Mutating a minibinder against an SMI1/KNR4 family protein

The target is an SMI1/KNR4 family protein from Streptomyces.

Target sequence: MSEKSSVEVGGLVLPEALVHAVREGGWTRPKNVETLRRVFGDEPDGPMFYDLPSMLRQNVTFQASSPGEVYGEVSESSVGVLPAKAVLVGDLGADMPIALDYRGSPGSPRVIYLGPSGWVEVAPNVEALLAELGA

Starting binder: SPYESLERIRGQLTEEQYERALRLISIYAALDANLALDNPEKYTPEKAEEYIFRSLRRFGVVPPQ

Computed backbone of the complex, before any changes:
């Protein structure tokens, strides 16, 4: 049982906390929708928290897109989203993505969300996000 | 189809906006098709088109409805 392999999406290593949550059923819609409203500052519309197969499929399409084409503005730094350095992990509605952003810390990506005013950081890492969601 | 809906508003678009909208429709349609595999009730053809055009308007690719 020592077969512990990292999970990668487009060459980006998923945080272990996220992989564990996905596999154990902890990466899922919270029972209380008010949690989503508080954490994301937005109204959910059929939110989806991707399992690993869905995450892989979604990110093949997204990461191949040209920067600045999909989901708005792009930057090499912290503004917007850079497809080559991001992993979509869910969506609060339709085209309201929740993503990991690897631009600042490849080993501990922050969590960003495309909200009404553009991309914002909603957690400094996955562990913090999971704590806020009550996982 | 989202392509037919785009053609209906083509007169409101510059050539650059139209070409960008065509590219984005294909990308958003592919993203939606992946999600429809797991959530077909949310991504009916009618809803997928609605989501695509909502995004095109949100990002200023086409004018508001």

All structures and binding changes here come from computation, not measurement.

Round 1. Binder R23 forms a salt bridge with target E69, and binder L31 rests against target T61, F62 and Y71. Is the R23S/L31I variant a stronger or weaker binder than the start?

Result: Much weaker, by prediction. The bridge disappears and I31 only grazes the target; either loss could contribute. The start remains the working design, which changes only when a round improves on it.

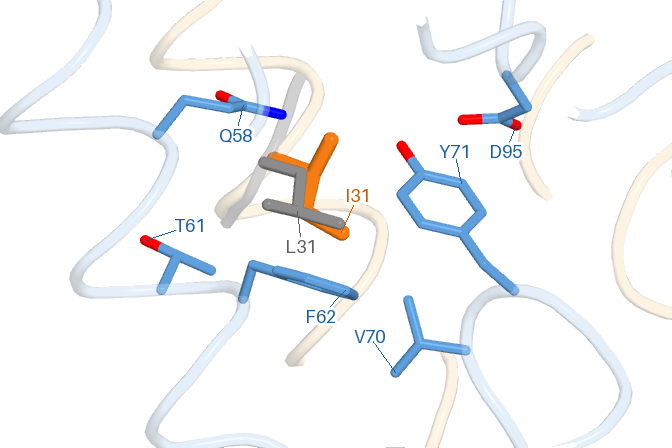
L31I (old side chain gray, new orange) among target Q58, T61, F62 and Y71 (blue). These views use one predicted model apiece and draw its polar contacts as dashes; some don't hold up in repeat predictions, and the text doesn't count them.

Round 2. Binder L24 touches target E69 and V70, binder R54 hydrogen-bonds to target A94's backbone, and binder F59 meets target Y71, G72 and L114. Would L24M/R54Y/F59M weaken or strengthen binding?

Result: Weaken it, most likely. M24 and Y54 keep the same neighbors, but M59 makes little contact, suggesting that the aromatic ring fills that site better.

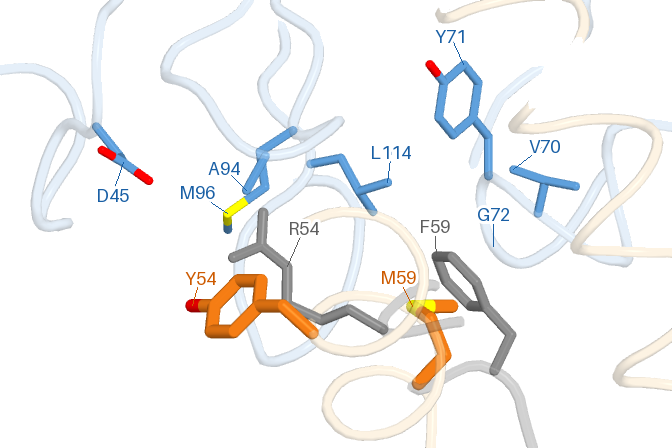
F59M and R54Y with target Y71, G72, A94 and L114.

Round 3. Binder L24 lies against target E69 and V70, while binder D32 sits near the like-charged target D95. With L24W/D32S, would the binder hold more firmly?

Result: No, less firmly in the model. W24 keeps both neighbors, S32 finds no lasting partner, and binder Y28 loses its hydrogen bond to target Y71's backbone. Tryptophan's bulk may shift the helix.

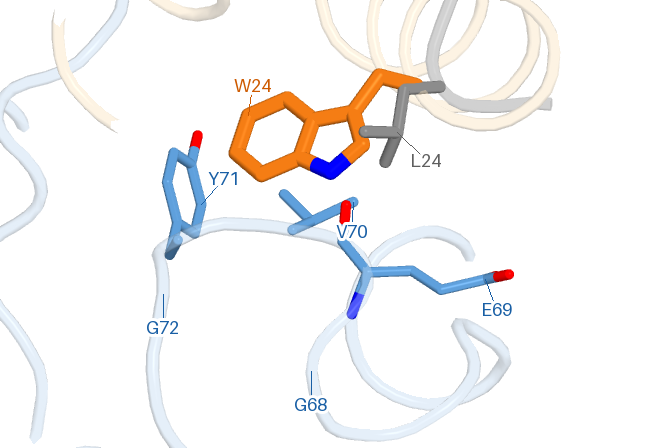
L24W beside target E69, V70 and Y71.

Round 4. R23Y/Y51K/R58L replaces the binder's bridge to target E69, its tyrosine against target A94, and an arginine that touches target L114 and bonds to target G115's backbone. Which binds more tightly, the variant or the working design?

Result: The working design, by a wide predicted margin. The variant cannot be placed reliably, so its contacts offer no explanation.

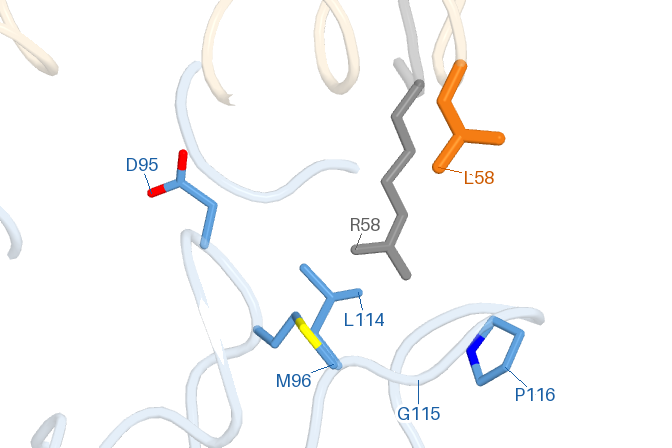
R58L, overlaid on the earlier pose, near target L114, G115 and P116.

Round 5. L24E puts an acid where the binder's leucine touches target E69 and V70. Does this make a stronger binder or a weaker one?

Result: A far weaker one, as modelled, with no dependable pose. In this sequence, glutamate may cost nonpolar packing and repel target E69.

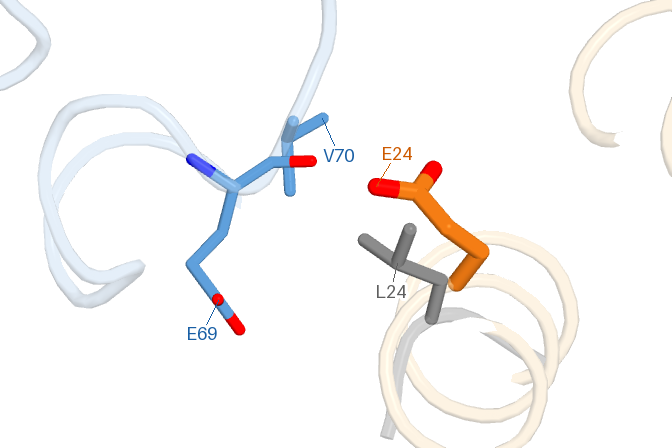
L24E, overlaid on the earlier pose, beside target E69 and V70.

Round 6. Binder N34 hydrogen-bonds to the target backbone at R57, and binder K42 does so at D45, G46 and G93. Would N34P/K42D bind more weakly or more strongly?

Result: More weakly, the model suggests. P34 touches target R57 and Q58 without that bond, and D42 disengages. Neither new side chain can donate a hydrogen bond to backbone carbonyls, a plausible cause.

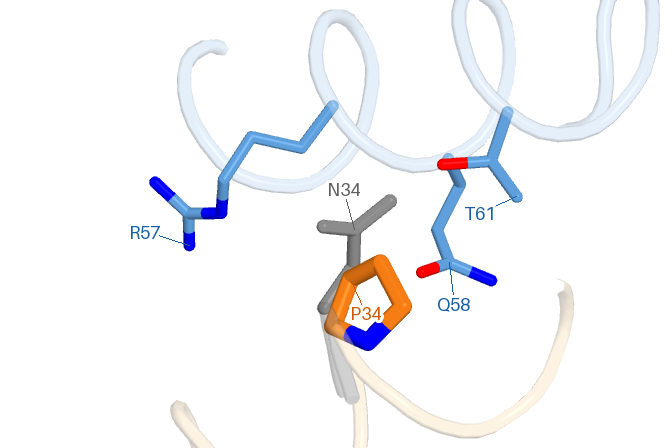
N34P against target R57, Q58 and T61.

Round 7. Binder R54 and R58 bond to the target backbone at A94 and G115, respectively. Would R54H/R58E give a firmer hold?

Result: No, a looser one is predicted. Neither replacement keeps a stable contact, and the binder docks differently. Removing positive charge near the acidic target D95 may contribute.

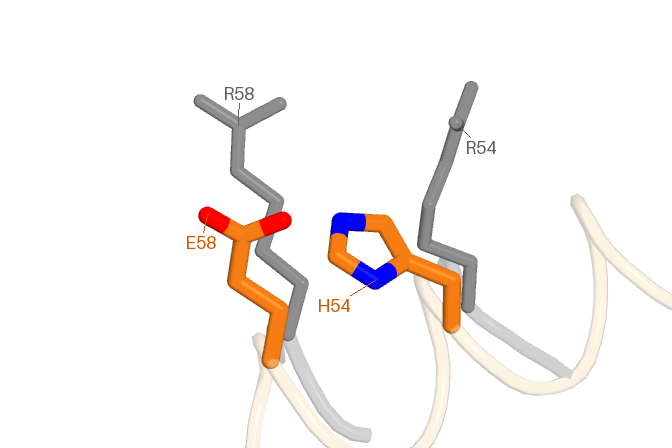
R58E and R54H, with the old binder overlaid on the new pose.

Round 8. L31V/K42R shortens the binder's leucine against target T61, F62 and Y71, and enlarges its lysine bonded to target D45, G46 and G93. Which binds more tightly, this variant or the working design?

Result: The working design is expected to, by far. No trustworthy pose emerges. Both mutations preserve chemical class, so shape may matter at one or both sites.

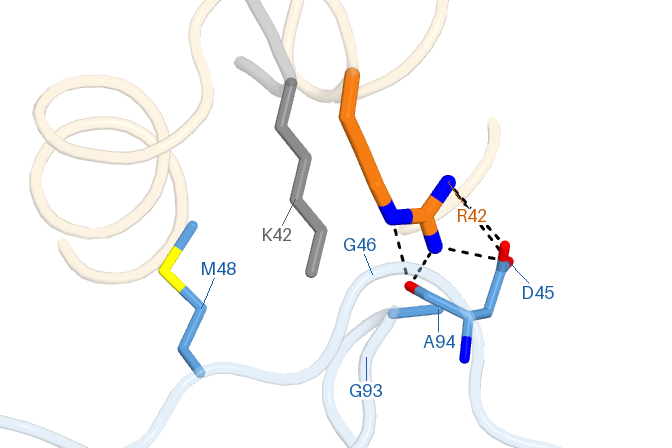
K42R near target D45, G46 and G93.

Round 9. L31K changes only the binder's leucine against target T61, F62 and Y71. Which describes the variant better, stronger or weaker?

Result: Far weaker, by computation, and its placement is uncertain. Burying a charge in this largely nonpolar patch is probably costly.

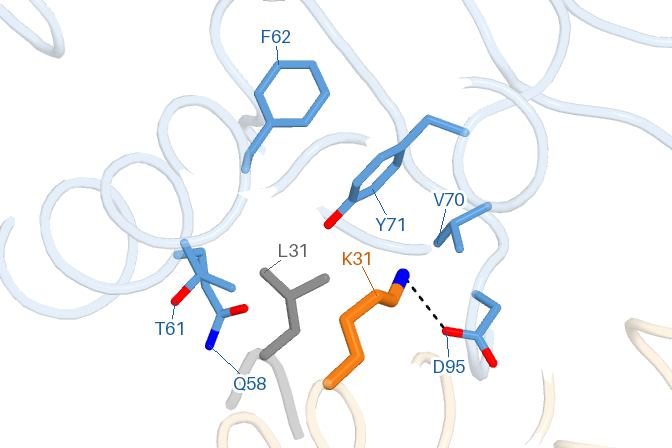
L31K among target T61, F62 and Y71.

Round 10. Binder R20 skims target G68, while binder L31 and F59 both contact target Y71 and nearby residues. Would R20S/L31Q/F59I weaken or strengthen binding?

Result: Weaken it greatly, most likely. S20 is free, I59 keeps target Y71 and G72 but misses L114, and Q31 only brushes target V70 and D95. Polar glutamine seems a poor substitute for leucine, though its effect is not isolated.

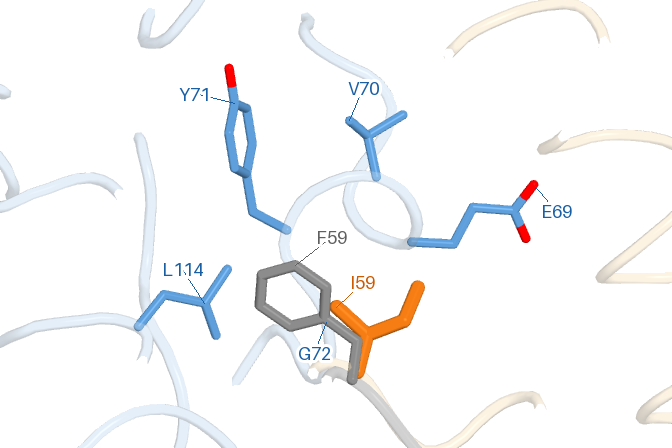
F59I near target Y71, G72 and L114, with the old binder overlaid on the new pose.

Round 11. Binder Y28 lies against target V70, Y71 and D95, and binder L35 against target M48, Y50 and Q58. With Y28R/L35R, would the binder hold more firmly?

Result: No, much less firmly in the model. Both arginines form salt bridges with target D95, and R35 hydrogen-bonds to target Y71. These polar gains apparently cannot repay the lost hydrophobic packing.

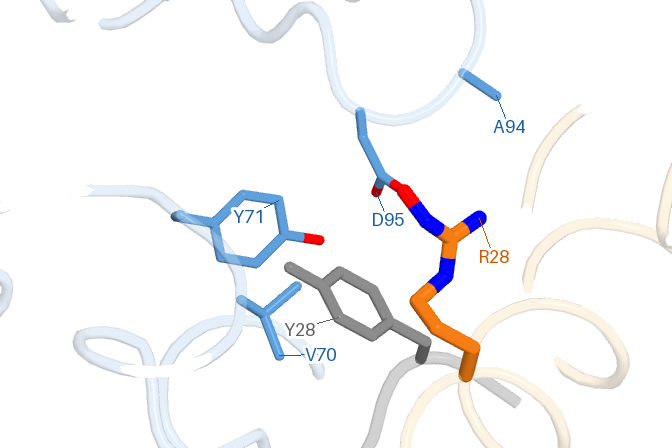
Y28R beside target V70, Y71 and D95.

Round 12. Binder R20 grazes target G68. Binder D38 bonds to target S54 and pairs with target R57, near target D51. Which binds more tightly, R20Y/D38N or the working design?

Result: The working design, with a large computed lead. The variant's pose is unresolved. Neutral asparagine cannot keep the salt bridge, but R20Y may share the blame.

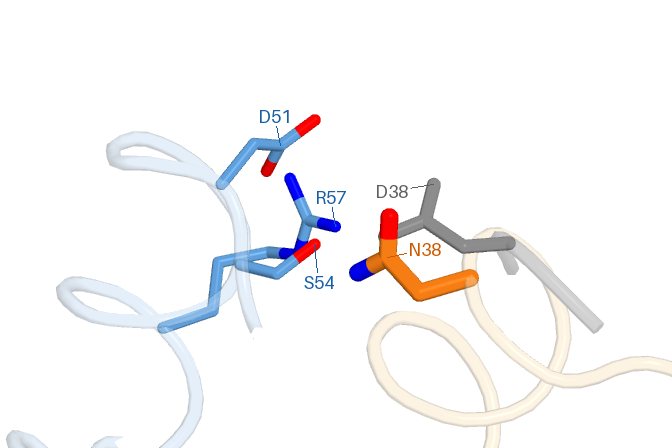
D38N, overlaid on the earlier pose, near target D51, S54 and R57.

Round 13. R23L/K42Q replaces the binder's bridge to target E69 and its lysine bonded to target D45, G46 and G93. Is the variant stronger or weaker?

Result: Neither; predicted binding is about equal, and the mutations are dropped. L23 brushes target S66, while Q42 bonds to target D45's backbone and touches target G46. The bridge looks dispensable here, and glutamine may partly stand in for lysine as a donor.

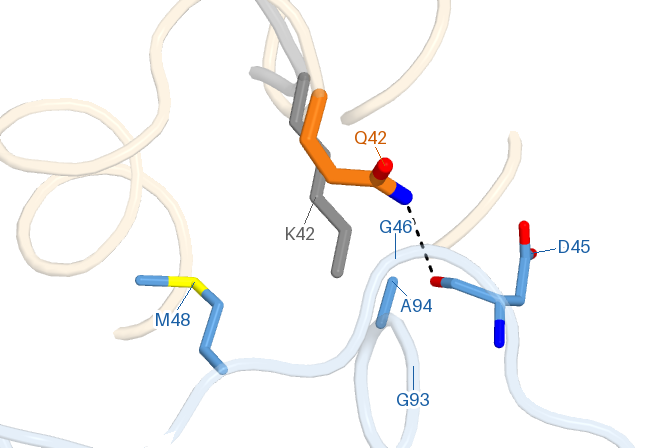
K42Q with target D45, G46 and G93.

Round 14. Binder A29 has no regular target partner, and binder R54 bonds to target A94's backbone. Would A29S/R54W bind more weakly or more strongly?

Result: More strongly, the model suggests, and both mutations enter the working design. S29 stays out of contact, while W54 settles against target M96. That added nonpolar packing could explain the gain, but neither mutation is tested alone.

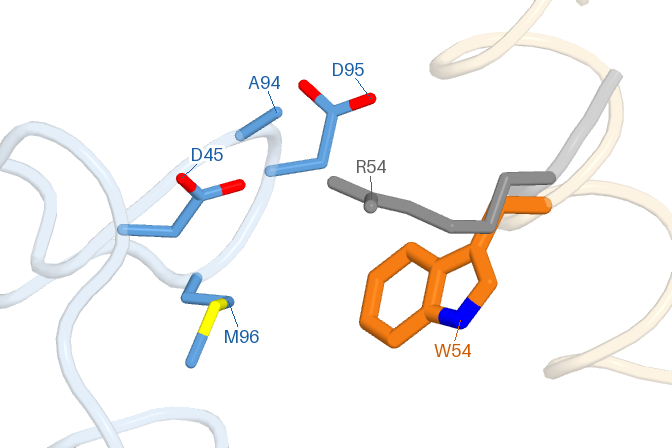
R54W near target A94, D95 and M96.

Round 15. Binder L31 now contacts target Q58, T61, F62 and Y71, and binder K42 touches target M48 besides making its backbone bonds. Would L31I/K42A give a firmer hold?

Result: No, a far looser one is predicted, without a reliable pose. Alanine cannot make lysine's bonds, and isoleucine may fit poorly, as it appears to in round 1.

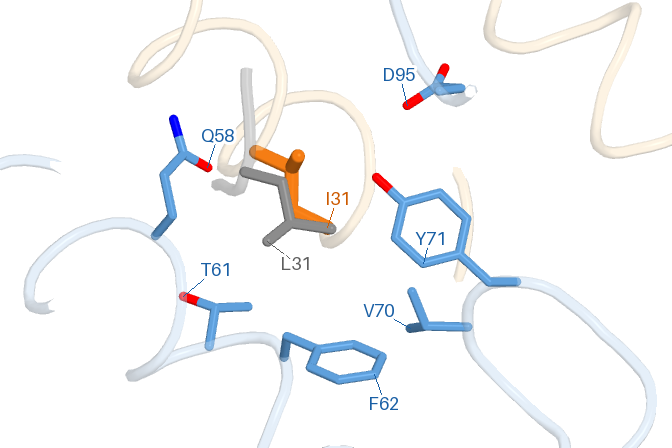
L31I among target Q58, T61, F62 and Y71.

Round 16. D32V removes the binder's negative charge beside target D95. Which binds more tightly, the variant or the working design?

Result: The working design, by a large modelled margin. V32 finds no lasting partner, and binder R20, I27 and Y28 lose interactions with target E69, S65 and V70, respectively. Valine's low helix propensity may outweigh any relief from repulsion.

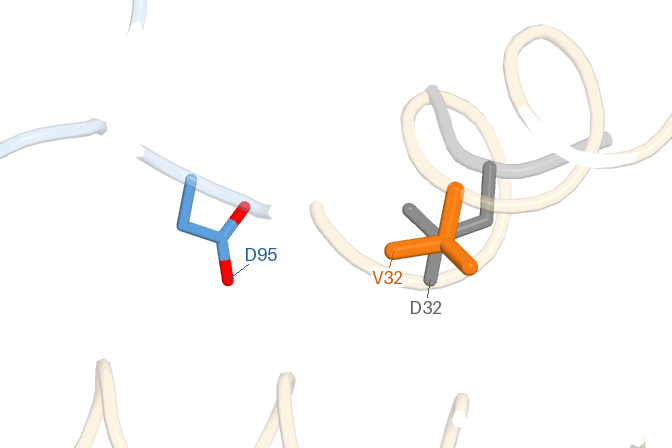
D32V beside target D95.

Round 17. Y43F removes the hydroxyl from a binder loop residue resting on target M48. Does this make a stronger binder or a weaker one?

Result: A stronger one, by prediction, and Y43F is kept. F43 still meets target M48, while binder Y28 regains contact with target D95. A less polar ring probably suits the methionine, although the contacts change little.

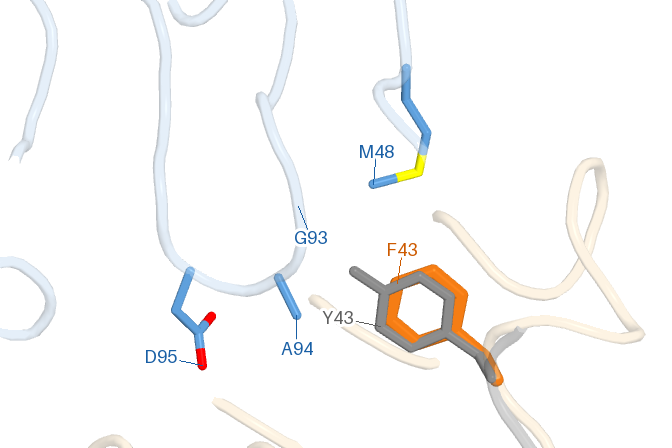
Y43F near target M48, G93 and A94.

Round 18. Binder L24 touches target V70, binder D32 sits near target D95, and binder W54 lies on target M96. Would L24E/D32F/W54R weaken or strengthen binding?

Result: Strengthen it, most likely, and all three carry forward. E24 lies against target E69, F32 skims target A94, and the restored R54 forms a salt bridge with target D95. Removing binder D32 may favor that bridge, though it also appears in round 3, which loses ground. The contacts do not explain why L24E, so damaging in round 5, is tolerated here.

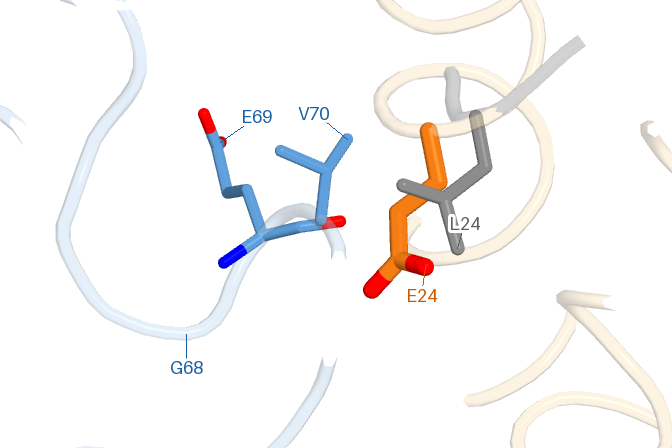
L24E beside target G68, E69 and V70.

Round 19. Binder R23 and E24 both contact target E69. Binder R58 touches target L114 and bonds to the target backbone at G115 and P116. With R23L/E24S/R58H, would the binder hold more firmly?

Result: No, far less firmly in the model, with no clear pose. Since R23L is tolerated in round 13, suspicion falls on the other mutations; histidine may lack arginine's reach.

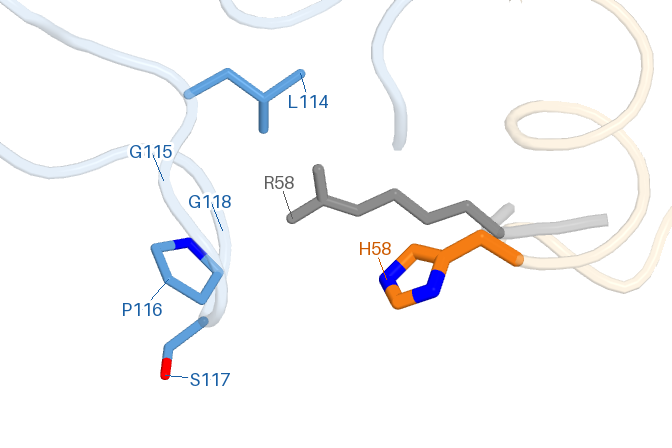
R58H, overlaid on the earlier pose, near target L114, G115 and P116.

The best design comes from round 18. It carries L24E, A29S, D32F and Y43F, and is predicted to bind far better than the start.

Final binder: SPYESLERIRGQLTEEQYERALREISIYSALFANLALDNPEKFTPEKAEEYIFRSLRRFGVVPPQ

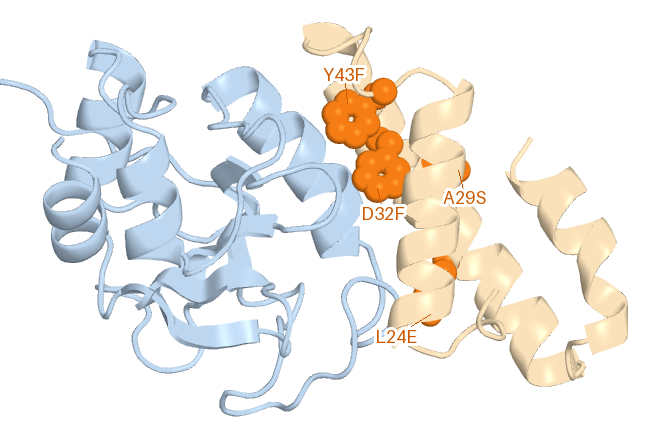
The final complex, with the target pale blue, the binder pale orange and the side chains that differ from the start as orange spheres.

The predictions favor a hydrophobic center: binder I27, Y28 and F59 around target V70 and Y71, binder L31 against target T61 and F62, and binder L35 and F43 on target M48. Every variant replacing L31 fares much worse, and phenylalanine beats tyrosine at binder position 43.

Around that center, they favor an acid at binder position 38 for target R57, hydrogen-bond donors at binder positions 34 and 42 for the target backbone, and arginine at binder position 58 reaching target G115, although this evidence comes from combined mutations. Binder position 54 can use tryptophan against target M96 or arginine against target D95.

The predictions discourage trading central packing for charge, or placing valine at binder position 32. Glutamate at binder position 24 and phenylalanine at 32 are supported only in the final combination, so neither should be assumed to help alone.